Engineer: The target is a protein from Desulfotalea psychrophila, described as related to a transcription regulator.

Target sequence: MLSHPYLATKEIRSYSQKDSQRDRKRWYQAKATLDKKKNNKQNQQFMQDTYLEATSAILKTMGHPIRLKVLYLLLEGECSTGELLAQLQTSHPNLSQHLNILRAQGLVTSKRDHTFIRNSITDKRIRKMLIDLRSFFQPEQTNSK

Starting minibinder: SKREVLEEAERISDAMVREAEALVEEARRTRRRGDSGENREKIRELVIKAAITGAGAWAYLLQARRRVANS

The predicted pose of the binder on its target:
Amino acid sequence: MLSHPYLATKEIRSYSQKDSQRDRKRWYQAKATLDKKKNNKQNQQFMQDTYLEATSAILKTMGHPIRLKVLYLLLEGECSTGELLAQLQTSHPNLSQHLNILRAQGLVTSKRDHTFIRNSITDKRIRKMLIDLRSFFQPEQTNSK
Amino acid sequence: SKREVLEEAERISDAMVREAEALVEEARRTRRRGDSGENREKIRELVIKAAITGAGAWAYLLQARRRVANS
Repeated sequence: MLSHPYLATKEIRSYSQKDSQRDRKRWYQAKATLDKKKNNKQNQQFMQDTYLEATSAILKTMGHPIRLKVLYLLLEGECSTGELLAQLQTSHPNLSQHLNILRAQGLVTSKRDHTFIRNSITDKRIRKMLIDLRSFFQPEQTNSK
Repeated sequence: SKREVLEEAERISDAMVREAEALVEEARRTRRRGDSGENREKIRELVIKAAITGAGAWAYLLQARRRVANS
């Protein structure tokens, strides 16, 4: 059971609208520069469709329960496939299939370590996103007996 | 150059991650203000926007890395 933070506080803005606008403007400027380097009317439209499809595919990949559990386990550090299997209620072939899907979207990277395959989250940006989202879907642990 | 393209893509992706983090922090502040129907709806909107922004940040960087690797 989650314990609810109970605060009657006035809204405090730590990230202002001006800060958000500045970061968004920088984002648009940088994106426009990359688009111009690949500037072709048809190519530019193709790149926008491809980005939307890529974003959608990443969200769909993370939305599967087994794949999300794998990602959460890897937040604690890299794991062998066997270590992941021990923590999951699934078969080795099913886990292997899900790991392939995660690798295809760049969410997981695997490296050979002698006879083992060690799996990790590919990038710190993915790790940060997963940590932030997990905090809204998992109970706060406030057991102070 | 390829290096400059990747460095710029990383800067863009980092900015999107910071935007997603700001949305998460606003959702946390909204939760602290109390459990009302209005607050629950605002939290849901903020979390969805944060998830889309974070996935987009990774999508953007992944596309840039793959394009450079294939060139």

Analyst: Every structure here, and every gain, loss or tie in binding, is a computational estimate rather than a measurement.

Engineer: The first variant gives the binder serine in place of Glu8, aspartate in place of Ser13 and leucine in place of Arg28. Is predicted binding up, down or flat?

Analyst: Sharply down, with no reliable pose. In the starting design, Arg28 forms a salt bridge with the target's Asp132, hydrogen-bonds to its Ser135 and rests against its Phe136. Leucine cannot supply those polar links, though the other substitutions may also matter.

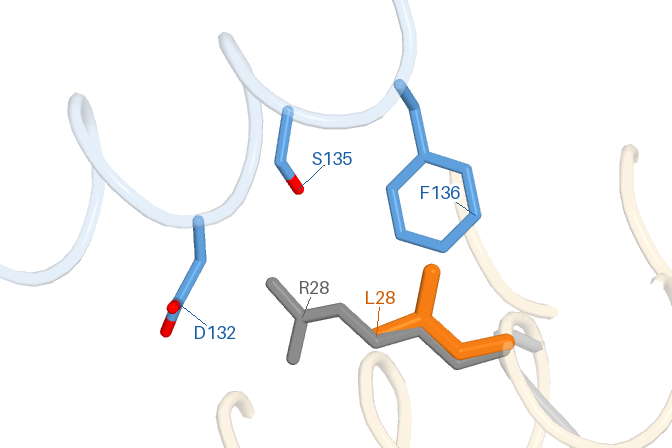
Leucine in place of Arg28, overlaid on the earlier pose near the target's Asp132, Ser135 and Phe136, with the old side chain gray, the new one orange and target residues blue. These views use one predicted model apiece and draw its polar contacts as dashes; some don't hold up in repeat predictions, and the text doesn't count them.

Engineer: Compared with the starting design, do lysine in place of Glu10 and serine in place of Arg28 improve binding?

Analyst: No, predicted binding declines, and the placement is uncertain. Glu10 lies against the target's Arg125, where lysine could bring charge repulsion, and serine is probably too short to reach the target's Asp132.

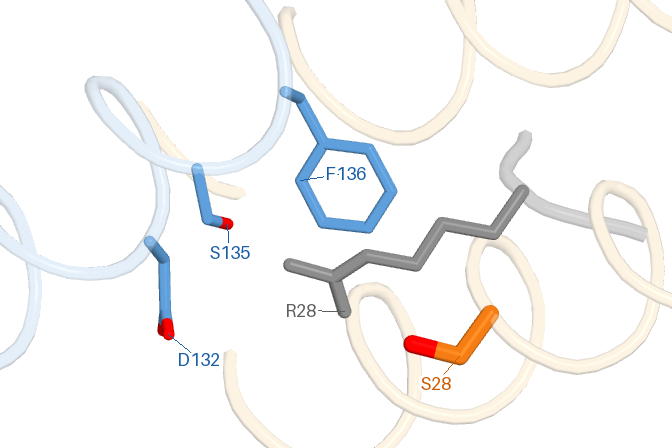
Serine in place of Arg28, with the target's Asp132, Ser135 and Phe136.

Engineer: Is lysine in place of Glu10 favourable or unfavourable alongside lysine in place of Arg28?

Analyst: Unfavourable in the predictions, again without a dependable pose. Keeping a positive charge at 28 is not enough here. Arginine's broad hydrogen-bonding tip may matter, or the binder's Lys10 may be hurting both variants.

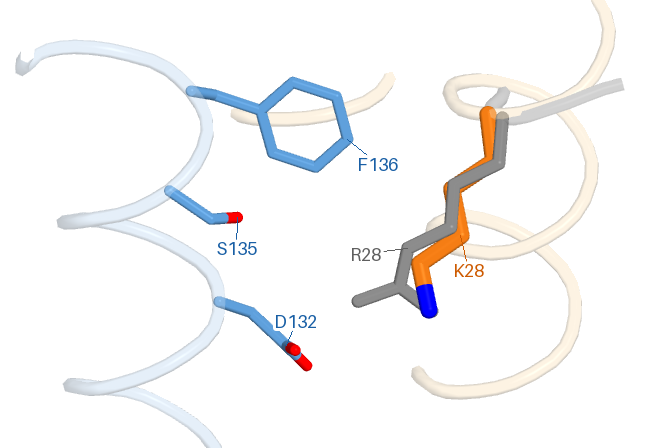
Lysine in place of Arg28, with the target's Asp132, Ser135 and Phe136.

Engineer: Do valine in place of Ala55, glutamate in place of Gln63 and lysine in place of Arg67 weaken binding?

Analyst: Yes, they are predicted to, and no clear pose emerges. Ala55 fits against the target's Ile58 and Leu59, where branched valine may be crowded. Gln63 meets the target's Thr50 and Ala54, a patch with nothing to balance a glutamate's charge. Arg67 touches the target's Met47.

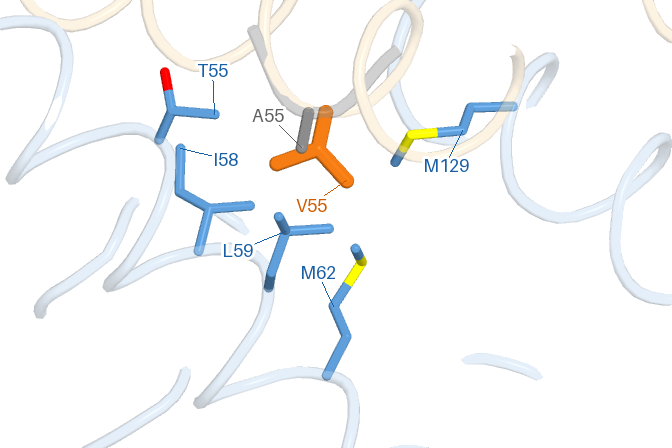
Valine in place of Ala55, overlaid on the earlier pose near the target's Thr55, Ile58 and Leu59.

Engineer: Take aspartate in place of Glu21, alanine in place of Arg31 and phenylalanine in place of Gly54. Up, down or flat?

Analyst: Up, by prediction, making this the best design so far. Gly54 only grazes the target's Met129, whereas phenylalanine lies across its Lys128, Met129 and Asp132. Asp21 keeps the salt bridge to the target's Lys128, and Ala31 gives up contact with its Phe136. The binder shifts, bringing Leu62 against the target's Gln105. Filling empty space with a ring plausibly helps, but that substitution is not isolated.

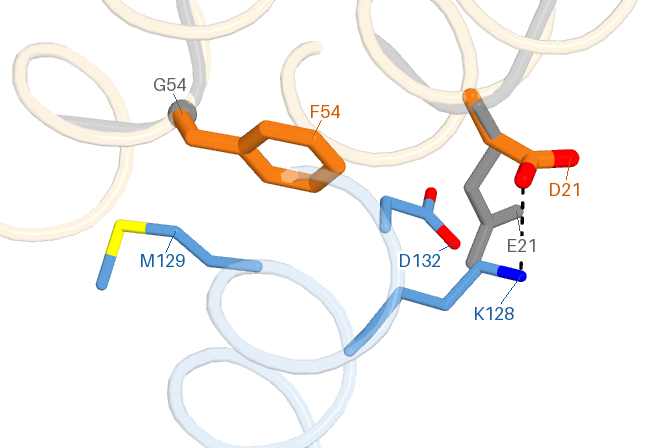
Aspartate in place of Glu21 and phenylalanine in place of Gly54, with the old binder overlaid on the new pose beside the target's Lys128, Met129 and Asp132.

Engineer: Against that design, does binding improve with threonine in place of Glu19, lysine in place of Leu62 and lysine in place of Arg67?

Analyst: No, modelled binding declines steeply. Thr19 reaches the target's Arg26, and Lys62 trades leucine's packing for a hydrogen bond to the target's Gln105. However, Lys67 sits near the target's like-charged Lys38, and the binder's Arg66 loses its hydrogen bond to the target's Ala104 backbone. Those costs may outweigh the new contacts.

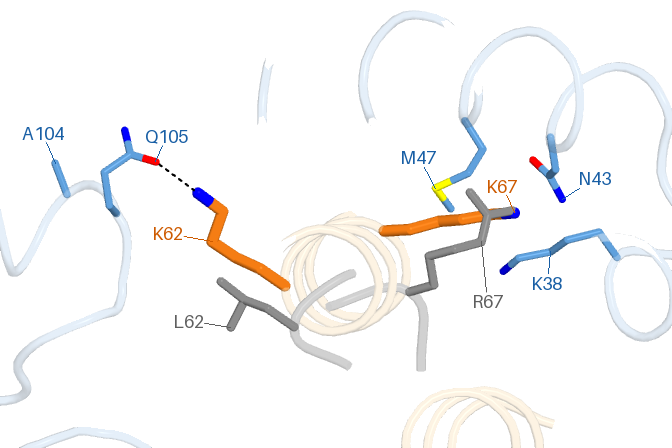
Lysines in place of Arg67 and Leu62, with the target's Lys38, Met47, Ala104 and Gln105.

Engineer: Are tyrosine in place of Glu8, tyrosine in place of Lys49 and methionine in place of Arg65 favourable or unfavourable?

Analyst: Unfavourable, as computed. Neither tyrosine finds a lasting partner, and methionine gives up Arg65's salt bridge to the target's Asp123. The binder's Phe54 also slips off the target's Lys128. The bridge may be worth keeping, even with the target's positive Arg125 nearby.

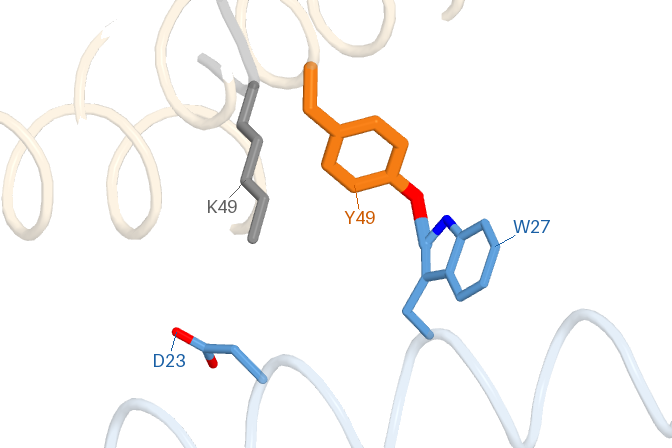
Tyrosine in place of Lys49, with the target's Asp23 and Trp27.

Engineer: Do methionine in place of Ala55 and serine in place of Trp58 weaken binding?

Analyst: Yes, severely in the predictions, leaving no trustworthy pose. Trp58 nestles among the target's Ile58, Gly106, Asp123 and Ile126 and hydrogen-bonds to its Gln105 backbone. Serine would leave most of that space empty, while methionine may overfill alanine's spot.

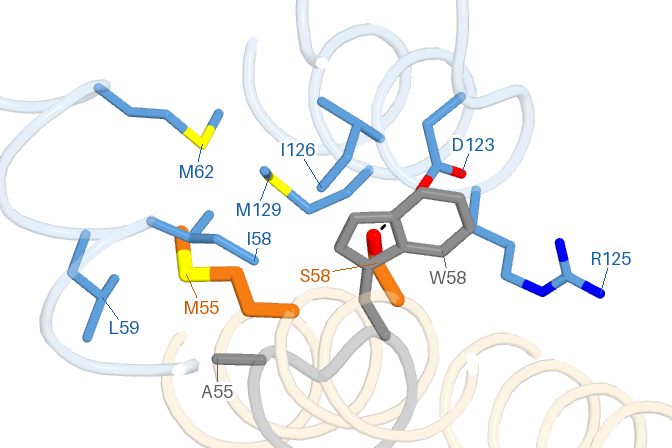
Serine in place of Trp58 and methionine in place of Ala55, with the target's Ile58, Leu59, Asp123 and Ile126.

Engineer: With glutamate in place of Val47 and leucine in place of Arg65, is binding up, down or flat?

Analyst: Predicted binding is far down, and the binder has no settled placement. Val47 touches the target's Phe136, so glutamate would put a charge against a nonpolar ring. Leucine, like methionine earlier, cannot form a salt bridge with the target's Asp123. Either could contribute.

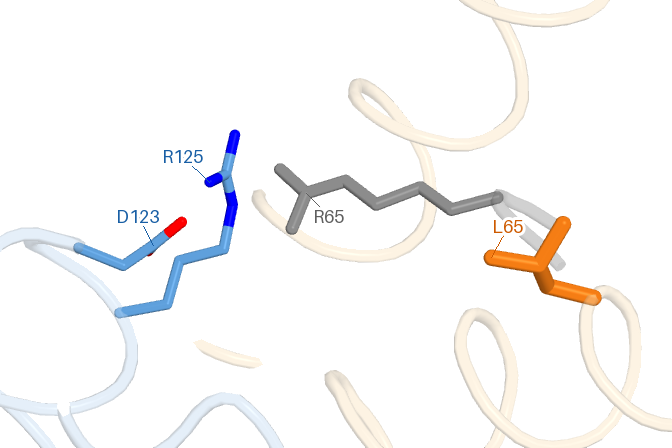
Leucine in place of Arg65, overlaid on the earlier pose near the target's Asp123 and Arg125.

Engineer: Do glutamate in place of Asp21 and valine in place of Ile43 improve on the best design so far?

Analyst: Yes, predicted binding improves greatly, and both are carried forward. The restored Glu21 forms a salt bridge to the target's Lys128, as aspartate does, and Val43 touches the target's Phe136, as isoleucine does. The pose shifts, but these contacts do not explain so large a gain.

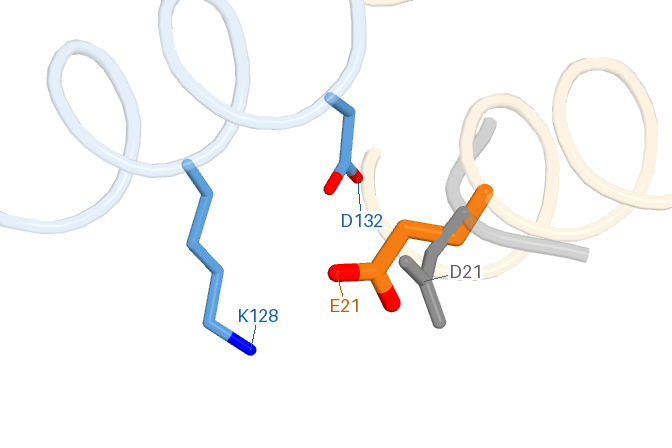
Glutamate in place of Asp21, with the target's Lys128 and Asp132.

Engineer: Are leucine in place of Phe54 and glycine in place of Ala55 favourable or unfavourable?

Analyst: Strongly unfavourable by prediction, with no convincing pose. Leucine lacks the flat ring that covers the target's Lys128, Met129 and Asp132. Glycine removes the methyl group touching the target's Ile58 and Leu59, and may loosen the helix. Variants with larger and smaller residues at 55 lose ground, although always with other substitutions present.

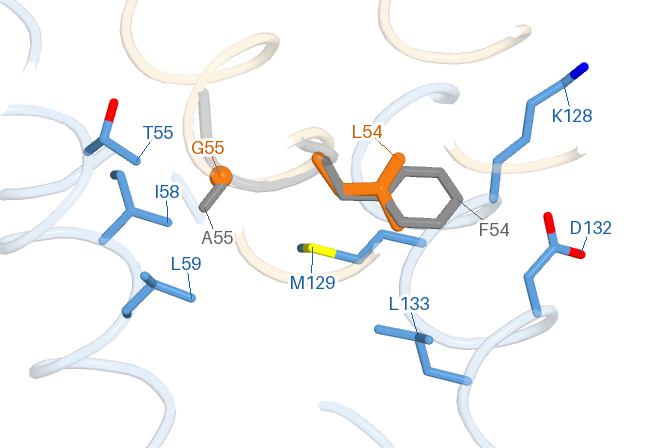
Leucine in place of Phe54 and glycine in place of Ala55, overlaid on the earlier pose near the target's Ile58, Leu59, Lys128, Met129 and Asp132.

Engineer: Do arginine in place of Ala31 and leucine in place of Gln63 weaken binding?

Analyst: No, they are predicted to strengthen it, and this becomes the best design so far. The restored Arg31 leans on the target's Phe136 and hydrogen-bonds to its Ser135 backbone. Gln63 is by now touching only the target's Ala54, while leucine also reaches its Thr50 and Tyr51. A nonpolar side chain plausibly suits that uncharged patch, though either substitution could drive the gain.

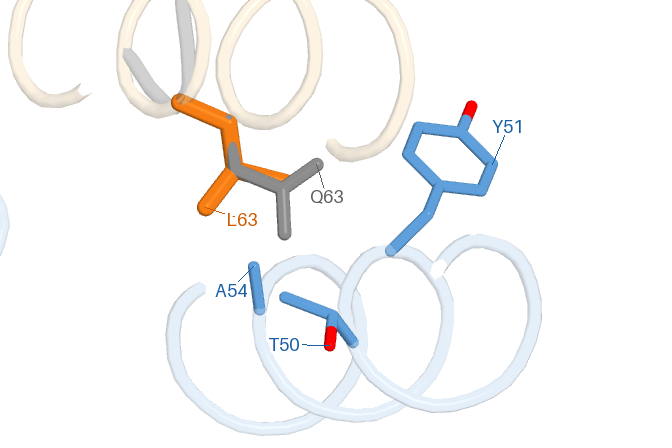
Leucine in place of Gln63, with the old binder overlaid on the new pose beside the target's Thr50, Tyr51 and Ala54.

Engineer: With tyrosine in place of Phe54 and aspartate in place of Leu61, is it up, down or flat?

Analyst: Well down in predicted binding. Tyrosine keeps the ring contacts and adds a hydrogen bond to the target's Asp132. Asp61 forms a salt bridge with the target's Arg125, which leucine simply rests against, but it sits near the target's Asp123, and the binder's Asp14 loses its own bridge to that arginine. The new polar links may not repay the charge repulsion and the cost of shedding water.

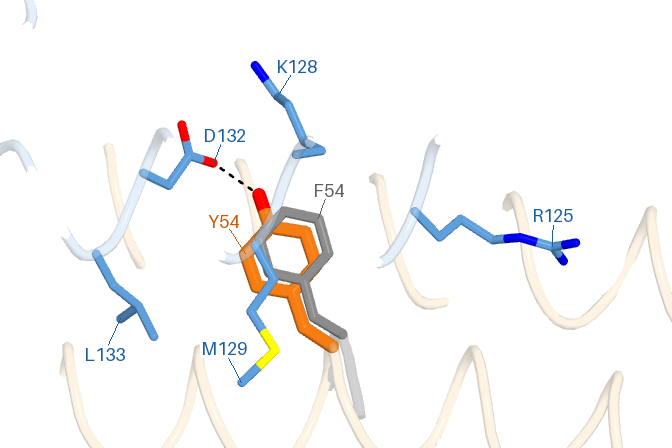
Tyrosine in place of Phe54, with the target's Lys128, Met129 and Asp132.

Engineer: Compared with the best design so far, do aspartate in place of Glu21 and glutamine in place of Arg31 improve binding?

Analyst: No, computed binding falls a long way. Asp21 makes a salt bridge to the target's Lys128 that Glu21 now lacks, but Gln31 keeps only the contact with the target's Phe136, losing the backbone hydrogen bond. As the binder shifts, its Leu62 and Arg66 leave the target's Gln105 and Ala104, which may add to the loss.

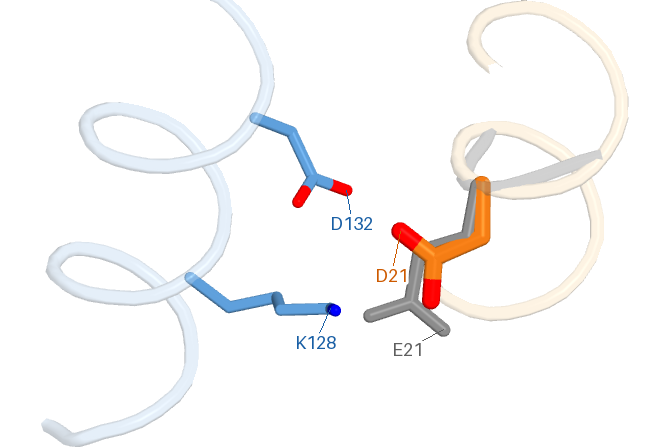
Aspartate in place of Glu21, with the old binder overlaid on the new pose beside the target's Lys128 and Asp132.

Engineer: Are leucine in place of Val24 and leucine in place of Ile52 favourable or unfavourable?

Analyst: The prediction is unfavourable. Leu24 adds the target's Leu133 to valine's contacts with its Asp132 and Phe136, and Leu52 meets the target's Leu59 more firmly. Yet the binder moves, parting its Phe54 from the target's Lys128 and its Leu62 from the target's Gln105. Closer packing in one place may disturb the fit elsewhere.

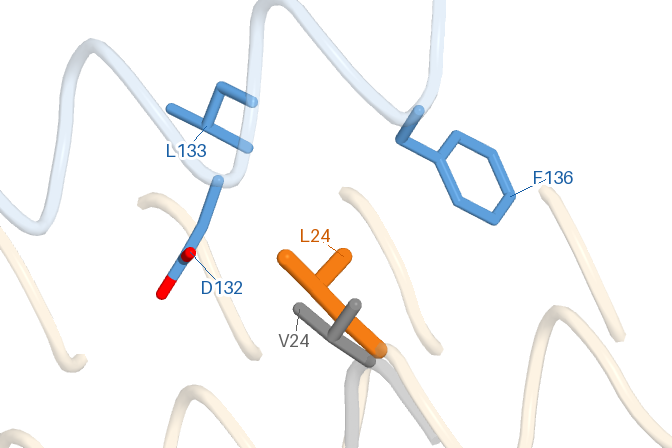
Leucine in place of Val24, with the old binder overlaid on the new pose beside the target's Asp132, Leu133 and Phe136.

Engineer: Do tryptophan in place of Val47 and glutamine in place of Trp58 weaken binding?

Analyst: Yes, predicted binding drops heavily, with no credible pose. Tryptophan may be too bulky beside the target's Phe136, and glutamine cannot reproduce Trp58's broad ring contact around the target's Ile58 and Ile126.

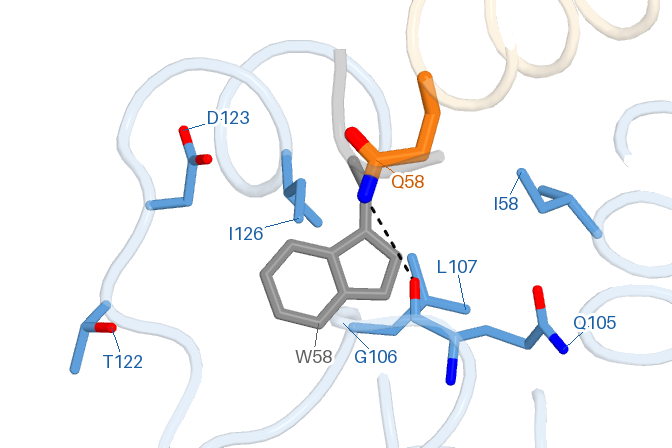
Glutamine in place of Trp58, with the target's Ile58, Gln105, Gly106, Asp123 and Ile126.

Engineer: Which design is best overall?

Analyst: The one carrying valine in place of Ile43, phenylalanine in place of Gly54 and leucine in place of Gln63, with the original Glu21 and Arg31 restored. It is predicted to bind far better than the start, with a confidently modelled interface.

Final sequence: SKREVLEEAERISDAMVREAEALVEEARRTRRRGDSGENREKVRELVIKAAITFAGAWAYLLLARRRVANS

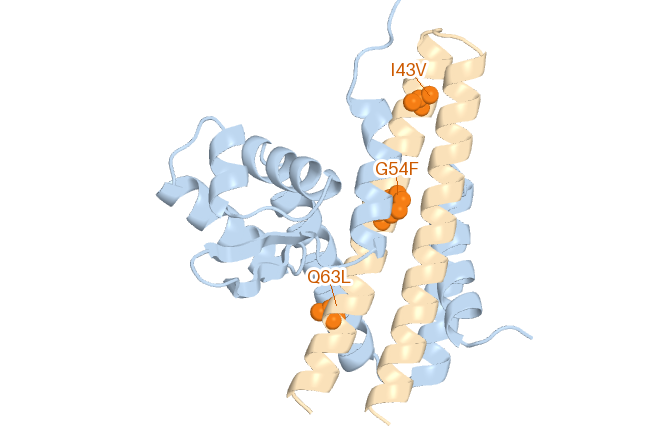
The whole final complex, with the target pale blue, the binder pale orange and side chains that differ from the start as orange spheres.

Engineer: What does this target want from a binder?

Analyst: The predictions favour a largely nonpolar face on the binder's second helix: Trp58 beside the target's Ile58 and Ile126, Phe54 over its Met129, small Ala55 against its Ile58 and Leu59, and Leu63 by its Tyr51. The binder's compact Val24, Val43 and Val47 gather around the target's Phe136.

Around that face, they favour salt bridges from the binder's Asp14, Arg28 and Arg65 to the target's Arg125, Asp132 and Asp123, respectively, and hydrogen bonds from the binder's Arg31 and Arg66 to the target's backbone.

They argue against shrinking Trp58, resizing Ala55, putting charges at binder positions 47, 61 or 62, or giving up those arginines. Added contacts alone do not ensure better predicted binding, and because the substitutions come in groups, each preference remains an inference.